# Mutating a minibinder against adenylate kinase from Nitrososphaerota

Target sequence: MIVVTGSPGTGKHSVSDVLSGMLGLPVLDINGIASGAGLAGPGGVDTDLLRGQVRGRDGIAVGHLAPYVVDDPEAAVILRRSPYELERVYGGRGYDRAKISENVAAEILGVVAYEALSRYGEAAVQVDSTGRTAQETAEAAGRCMDGAPGDEVDWLGMVHEAGDIGRFFA

Starting binder sequence: MSKLKELAEFVPEENVEEILRRVRRRREVIRAKIRRLRPDMSEEELEETIDLILRKFVSLLFKRYEPNPDPEAVDKFFELVKEELE

The two are predicted to dock like this:
């Protein structure tokens, strides 16, 4: 199993589609599996039950929940994206201001990335999708799966140096 | 009621200790990054900056369990978490 995870708007599905073609593996959309099994509700998703739905399958598990339900991946690709690009992406999706602020702050703080890195250790790599096409990002991910180093990402440092802590955290 | 039991009213009891460990670790990472970028910042300024950022982080963690929380519940949860860090 290969995991593709990251914050909303980092291109998880587009990159997974390209990787699927490169590797000859099916895409397993974790949110779609949760919905189809009736595991998604107002209170969130039962990750123990969702893990049972995913166990023993092979493919590219995609979604921000994938690290909670895939136990021992061959590789985990953590997509990252500039908070400034994400702010624009979320605005284009019609998110209200509170939802934009919440999701951008989550990427700045690395909430999804920290979970995957903490859980998967050496199997996890970060790939920065900022300014890249899905094809370019997938090719970078492929190189990382072949042993190339991942990207170093420090959004909190970037935002602080730009004077934008108040913009995203106030 | 103990502070851990008070926290268990907001998130599942089995998750309380892990949440506290995550917040404590994240707080130290944030502190180190800000201190490196602004070595001249006073302890008071640093703590205020950390609290601003950490409140958002704790809010994000709480929303995993209560997706549409009452703002007062978020504030109370943050204050309980902050007390446990000290």
């Amino acid at each position: 199993m290969i995991v593709v995870t990251g914050s909303p708007g980092t291109g998880k599905h587009s990159v997974s589609d390209v990787l699927s073609g490169m590797l000859g593996l099916p895409v397993l959309d974790i949110n779609g599996i949760a919905s189809g099994a009736g595991l998604a509700g107002p209170g969130g998703v039962d990750t123990d039950l969702l893990r049972g739905q995913v166990r023993g399958r092979d493919g590219i598990a995609v979604g921000h929940l994938a690290p909670y339900v895939v136990d021992d991946p061959e590789a985990a690709v953590i997509l990252r994206r500039s908070p400034y690009e994400l702010e624009r992406v979320y605005g284009g999706r019609g998110y209200d201001r509170a939802k934009i602020s919440e999701n951008v702050a989550a990427e700045i703080l690395g909430v999804v990335a920290y979970e995957a890195l903490s859980r998967y250790g050496e199997a996890a790599v970060q790939v920065d999708s900022t300014g890249r096409t899905a094809q370019e990002t997938a090719e970078a991910a492929g190189r990382c799966m072949d042993g190339a180093p991942g990207d170093e990402v420090d959004w909190l440092g970037m935002v602080h140096e730009a004077g934008d802590i108040g913009r995203f955290f106030a | 009621m103990s502070k851990l039991k008070e926290l268990a009213e907001f998130v599942p009891e089995e998750n309380v200790e892990e949440i506290l460990r995550r917040v404590r670790r994240r707080r130290e990472v944030i502190r180190a990054k800000i201190r490196r970028l602004r070595p001249d910042m006073s302890e008071e300024e640093l703590e205020e900056t950390i609290d601003l950022i950490l409140r958002k982080f704790v809010s994000l963690l709480f929303k995993r369990y209560e997706p549409n929380p009452d703002p007062e519940a978020v504030d109370k949860f943050f204050e309980l978490v902050k007390e446990e860090l000290e």

All structures and binding outcomes described here come from computation, and none has been measured.

## K56M

What happens when the binder's Lys56 becomes methionine?

Predicted binding is weaker, so the starting design remains the template, the best design so far. Lys56, in helix 3, rests against the target's Ala105 and Phe169. Methionine has similar reach but no charge, and the candidate finds no reliable binding position. The charged tip may therefore matter, although the contacts do not show how.

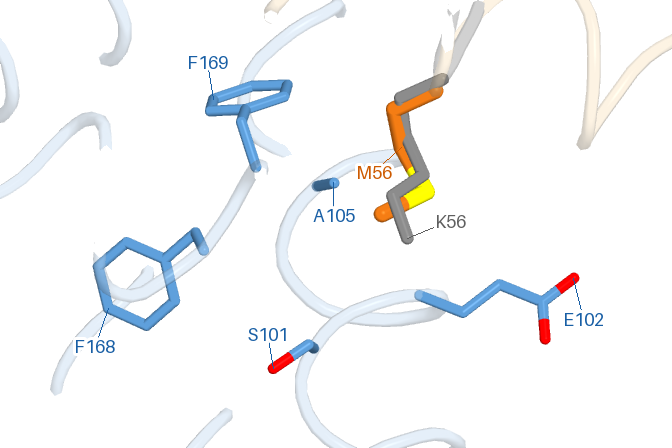
K56M near the target's Ala105 and Phe169, with the old side chain gray, the new one orange and target residues blue. Here and below, any dashes link polar atoms that lie close in one sampled model; the description keeps to bonds found in a majority of the models.

## F57L

How does leucine compare with the binder's Phe57?

F57L is predicted to strengthen binding and enters the template. Both side chains reach from helix 3 to the target's Leu109, and the binder's Arg22 now also meets the target's Tyr114. The smaller leucine may let the helices settle more comfortably while preserving the hydrophobic contact.

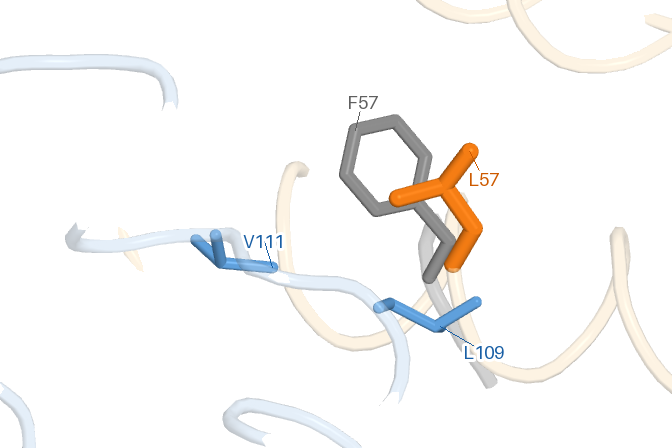
F57L beside the target's Leu109 and Val111.

## L52I and L57M

What if helix 3 takes two hydrophobic substitutions, L52I and L57M?

The pair is predicted to be very damaging and is dropped. In the template, Leu52 touches the target's Phe169 and Leu57 its Leu109, but the candidate has no dependable placement. Isoleucine branches closer to the backbone and methionine is more flexible, so shape may matter as well as hydrophobicity. Either mutation could be responsible.

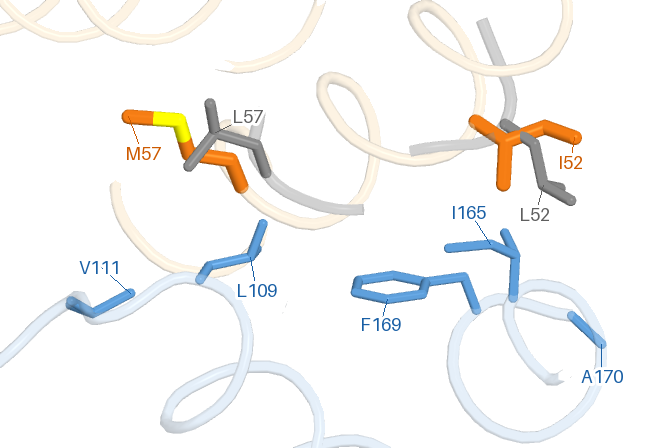
L52I and L57M with the target's Leu109, Ile165 and Phe169.

## R22N

What does asparagine do in place of the binder's Arg22?

It is predicted to be tolerated, with about the same outcome, and the template keeps arginine. This helix 2 position still touches the target's Tyr114 but gives up its salt bridge to Glu115. The binder's Arg64 also loses a hydrogen bond to the target's Tyr68. Neither link seems essential here.

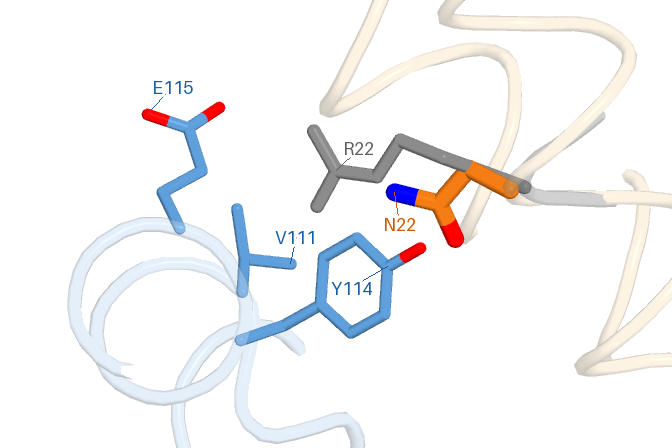
R22N near the target's Tyr114 and Glu115.

## R26L, L57M and L60K

How do R26L in helix 2 and L57M and L60K in helix 3 work together?

Predicted binding is far weaker, and none is kept. In the template, Arg26 hydrogen-bonds to the backbone of the target's Leu109, Leu57 touches that same residue, and Leu60 lies against the target's Glu102 and Ala106. The candidate cannot be placed with confidence. Removing a hydrogen-bond donor or adding charge at a packed position could each hurt, but their effects cannot be separated here.

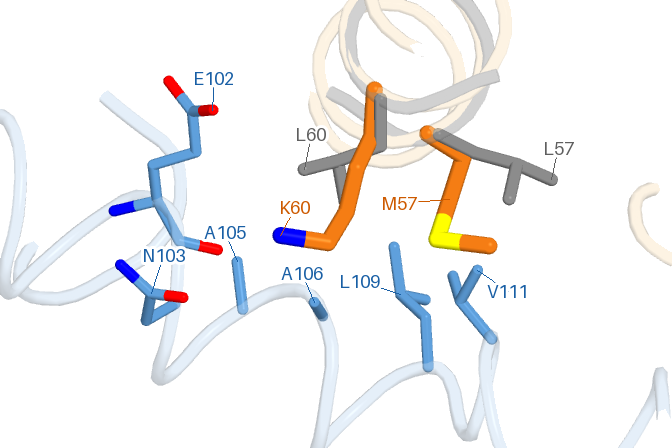
L60K and L57M, overlaid on the earlier design's pose, near the target's Glu102, Ala106 and Leu109.

## E18R and L37M

What comes of pairing E18R with L37M in helix 2?

This candidate is inferior by the score, so the template stands. The binder's residue 18 makes no lasting target contact with either charge. Leu37 touches the target's His160 and Glu161, whereas Met37 touches Gly157 and His160. The binder's Lys33 also stops packing against the target's Asp154. These shifts may be costly, but neither mutation can be singled out.

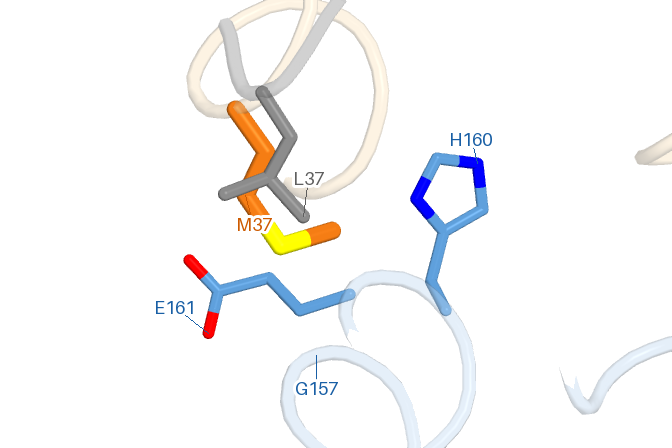
L37M beside the target's Gly157, His160 and Glu161.

## K63M

What follows when methionine replaces the binder's Lys63?

K63M is predicted to weaken binding and is set aside. Lys63, in helix 3, forms a salt bridge with the target's Glu102. Methionine still touches that glutamate but cannot pair with its charge, which probably accounts for the loss.

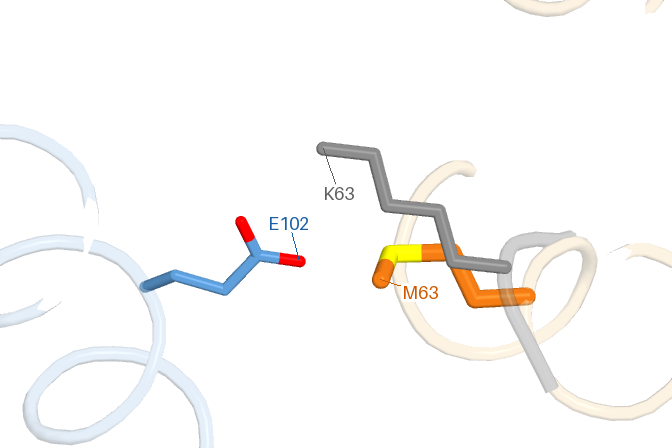
K63M next to the target's Glu102.

## I53L

Does it matter whether the binder has isoleucine or leucine at position 53?

I53L is predicted to be harmful, and isoleucine stays. From helix 3, both touch the target's Ile165 and Phe169, and leucine adds Leu156. The target's Tyr114 trades the binder's Arg22 for Arg26, while its Leu109 gains the binder's Lys56. The added contacts leave the decline unexplained, though isoleucine's shape may simply fit better.

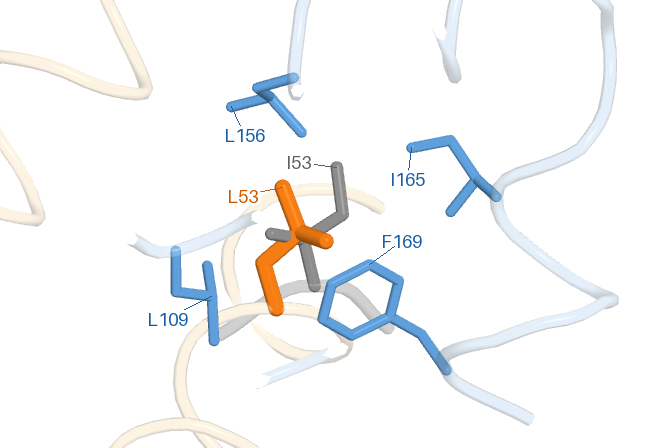
I53L among the target's Leu156, Ile165 and Phe169.

## L37Q, L52P and K56Y

How does the binder respond to L37Q, L52P and K56Y at once?

The combination is predicted to weaken binding greatly and is discarded. The template's Leu37 meets the target's His160 and Glu161, while its Leu52 and Lys56 share the target's Phe169. No convincing complex emerges for the candidate. Proline could disrupt helix 3, tyrosine could crowd it, and glutamine makes a packing position polar, so there are several possible causes.

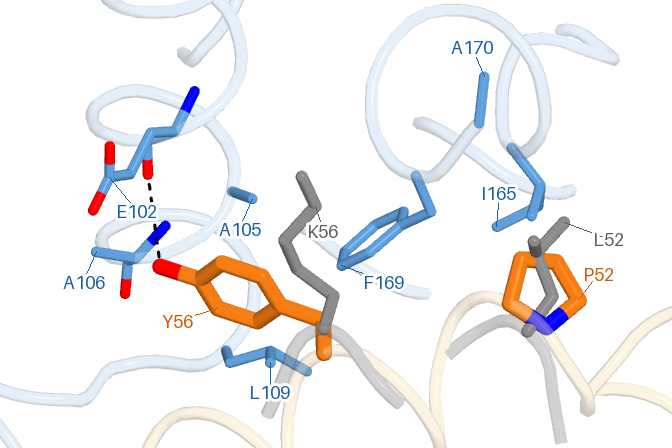
K56Y and L52P near the target's Ala105, Phe169 and Ala170.

## R26L

What does R26L do by itself?

Predicted binding is much weaker, so the template retains Arg26. That arginine both lies against the target's Leu109 and hydrogen-bonds to its backbone. A leucine side chain cannot make the bond, and the bound arrangement becomes uncertain. This suggests that Arg26 is an anchor, and its loss may have been enough to undo the earlier candidate containing R26L.

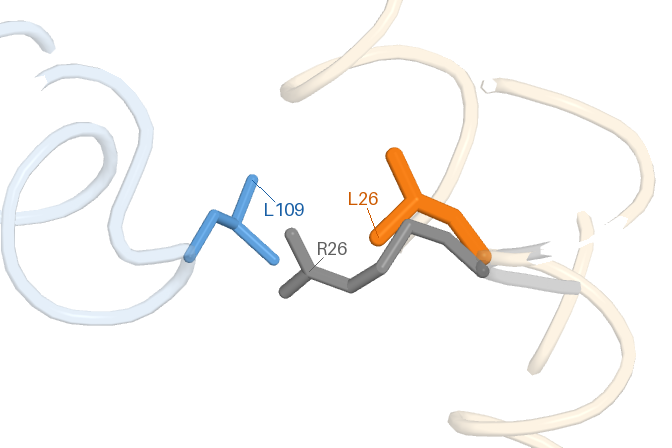
R26L, overlaid on the earlier design's pose, beside the target's Leu109.

## L60Y

How does tyrosine fare at the binder's position 60?

L60Y is predicted to be highly damaging and is not adopted. Leu60 sits in helix 3 against the target's Glu102 and Ala106, whereas the tyrosine candidate has no well-defined position on the target. Alanine's small side chain lets helices approach closely, and a large, rigid ring may prevent that approach.

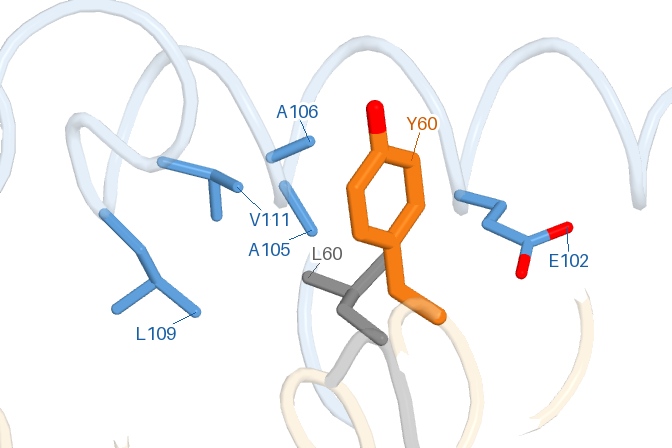
L60Y facing the target's Glu102, Ala105 and Ala106.

## K63N and R64V

What is the effect of K63N and R64V, neighbors in helix 3?

The candidate is far inferior by the score, and the template is unchanged. Asn63 has no steady partner where lysine paired with the target's Glu102. Val64 only grazes the target's Tyr68 and Val111, where arginine hydrogen-bonded to Tyr68 and paired with Glu115. The binder shifts, and its Lys33 stops packing against the target's Asp154. Losing both salt bridges together may destabilize this end of the interface.

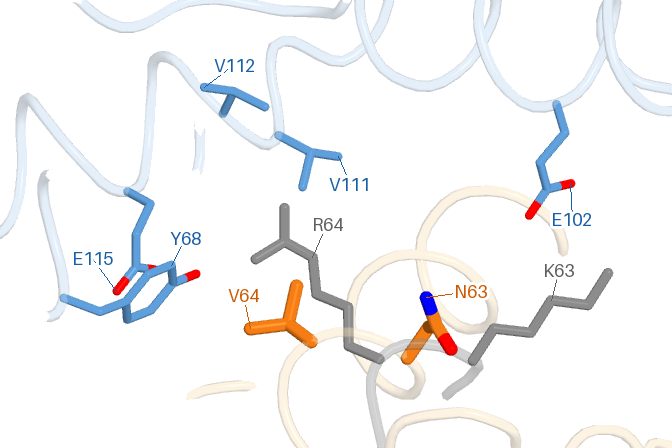
R64V and K63N near the target's Tyr68, Glu102 and Glu115.

## K33R

What changes when the binder's Lys33 becomes arginine?

Predicted binding is weaker, and lysine is retained. From helix 2, arginine preserves the packing and salt bridge with the target's Asp154 and also touches Leu156. The contacts offer no clear reason for the setback, although the bulkier tip may be harder to accommodate.

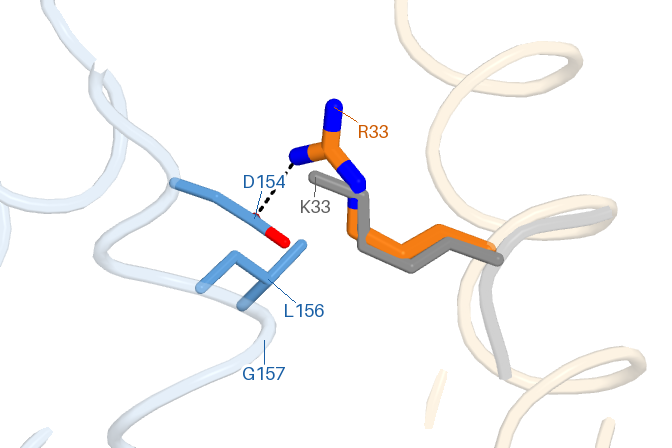
K33R beside the target's Asp154 and Leu156.

## R22L, R26M and M41Y

Where does combining R22L, R26M and M41Y lead?

These mutations are predicted to be severely harmful and are left behind. The template's Arg22 engages the target's Tyr114 and Glu115, its Arg26 holds the target's Leu109, and its Met41, in a loop, just brushes the target's His160. The candidate yields no trustworthy binding arrangement. Given the result for R26L, losing Arg26 is a likely contributor, though the others may add to it.

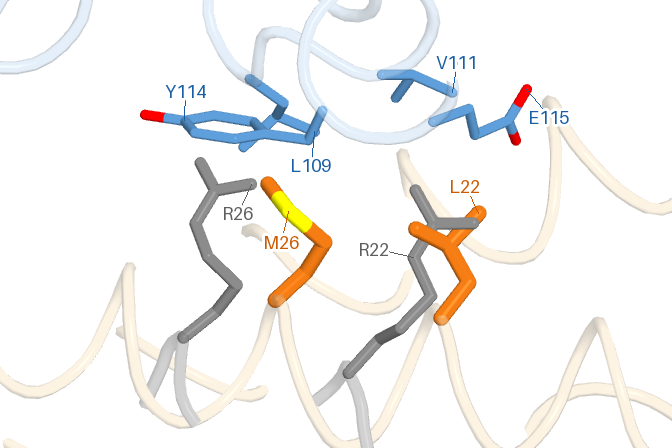
R22L and R26M near the target's Leu109, Tyr114 and Glu115.

## L37I

How does isoleucine perform in place of the binder's Leu37?

L37I is predicted to be advantageous and joins F57L in the template. Ile37 keeps the contacts with the target's His160 and Glu161 and adds Gly157. The binder's Ile34 gains a backbone hydrogen bond with His160, and its Lys56 reaches the target's Leu109. Branching near the backbone may suit the shallow surface left by glycine.

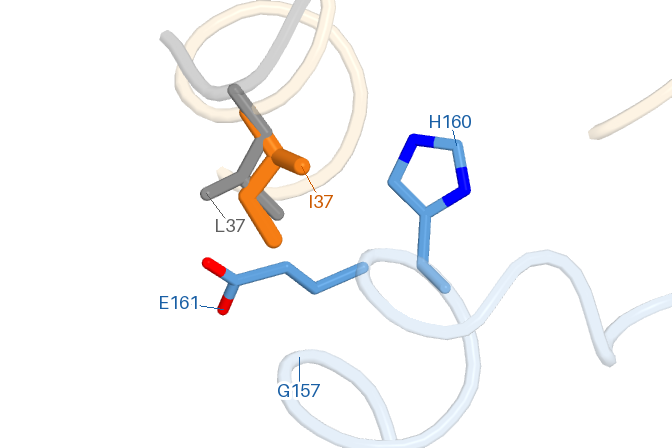
L37I against the target's Gly157, His160 and Glu161.

## R36K and I37L

What happens with R36K and a return to leucine at position 37?

The pair is predicted to weaken binding sharply and is not carried forward. In helix 2, Lys36 fails to maintain arginine's salt bridge with the target's Asp154, and Leu37 retains only the target's Gly157. The hydrogen bond between the binder's Ile34 and the target's His160 also disappears. The reversal probably costs something, and the shorter lysine may compound it.

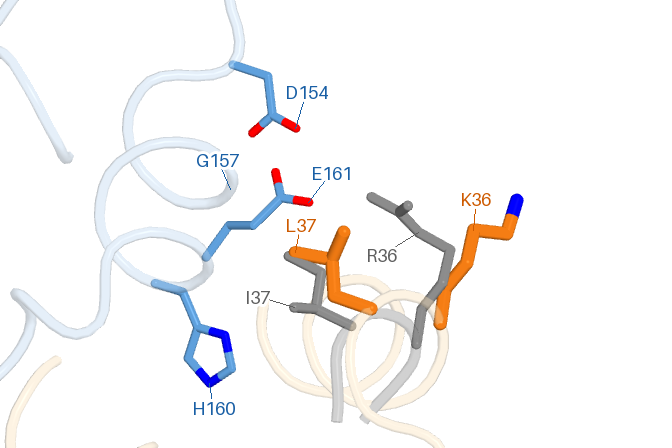
I37L and R36K near the target's Asp154, Gly157 and His160.

## I34S and R64Q

What do I34S in helix 2 and R64Q in helix 3 bring?

This candidate is superior by the score and becomes the template. Ser34 still touches the target's His160 and hydrogen-bonds to it, where isoleucine's bond involved the backbone. Gln64 gives up arginine's links to the target's Tyr68 and Glu115, only skimming Val111 and Glu115. The binder's Ile30 also leaves the target's Leu156. A small polar partner may suit His160, but the gain cannot be assigned to either mutation.

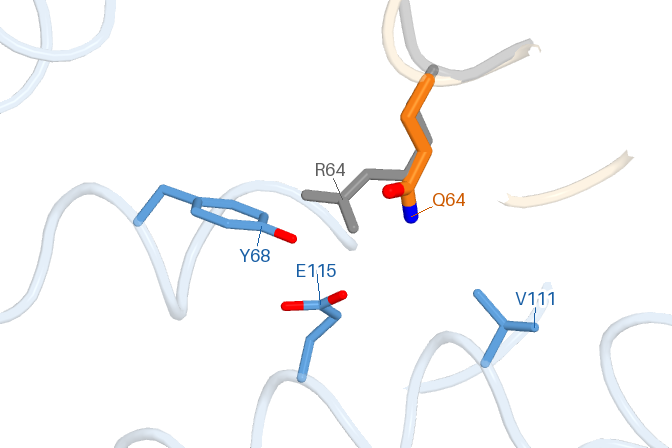
R64Q near the target's Tyr68, Val111 and Glu115.

## K33T, I37M and L52M

How does the template respond to K33T, I37M and L52M?

Predicted binding is stronger, and all three are kept. Thr33 loses lysine's salt bridge to the target's Asp154 but stays against Leu156. Met37 preserves the contacts with the target's Gly157, His160 and Glu161, as Met52 does with Phe169 and Ala170.

Elsewhere, the target's Tyr114 exchanges the binder's Arg22 for Arg26, and its Leu109 exchanges Lys56 for Ile30. The binder's Glu18 comes near the target's Glu115, a potentially repulsive pairing. Overall packing may improve, but no single mutation earns the credit, and Met37 also appeared in an inferior candidate.

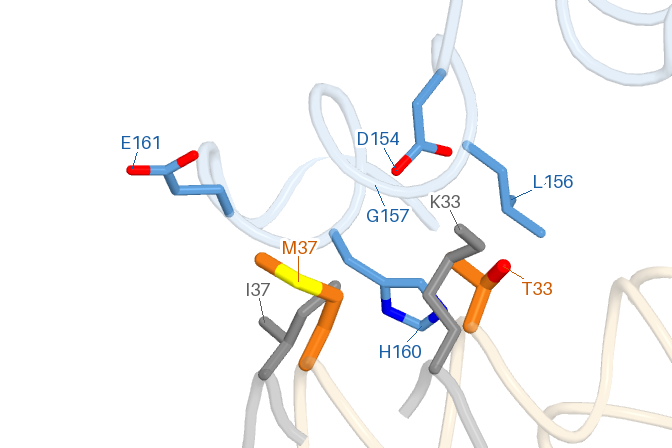
I37M and K33T beside the target's Leu156, Gly157 and His160.

## The final design

The best design carries K33T, I34S, L37M, L52M, F57L and R64Q. Its interface is confidently modelled, and its predicted binding is far stronger than that of the starting design.

Final sequence: MSKLKELAEFVPEENVEEILRRVRRRREVIRATSRRMRPDMSEEELEETIDMILRKLVSLLFKQYEPNPDPEAVDKFFELVKEELE

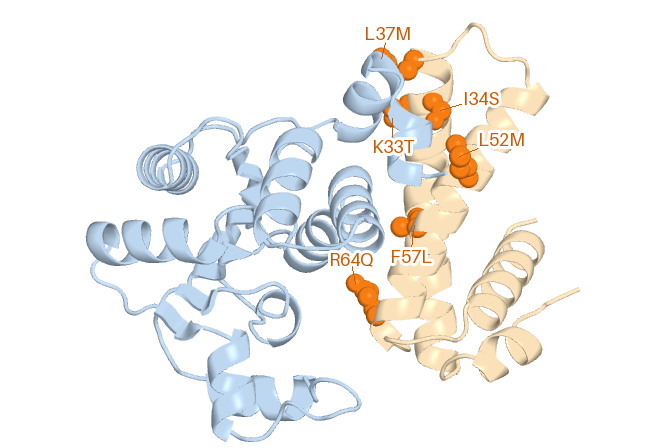
The whole final complex, with the target pale blue, the binder pale orange and side chains that differ from the start as orange spheres.

## What this target wants from a binder

The predictions favor closely fitted aliphatic side chains over the target's Ala106, Leu109, Ile165 and Phe169: isoleucine at binder position 53 and leucines at 57 and 60, supported by Ile30, Met52 and Lys56. Along the target's Leu156 to Glu161, they favor isoleucine or, in the final combination, methionine at binder position 37, accompanied there by the small polar Thr33 and Ser34.

They also favor selected positive charges. The binder's Arg26 bonds to the backbone of the target's Leu109, Lys63 pairs with the target's Glu102 and, on less direct evidence, Arg36 is worth keeping for the target's Asp154. Salt bridges from binder positions 22, 33 and 64 appear dispensable in the right setting.

The predictions argue against aromatic bulk at 57 or 60, leucine at 53, arginine at 33, and hydrophobic replacements for Arg26, Lys56 or Lys63. Extra contacts alone do not ensure stronger predicted binding.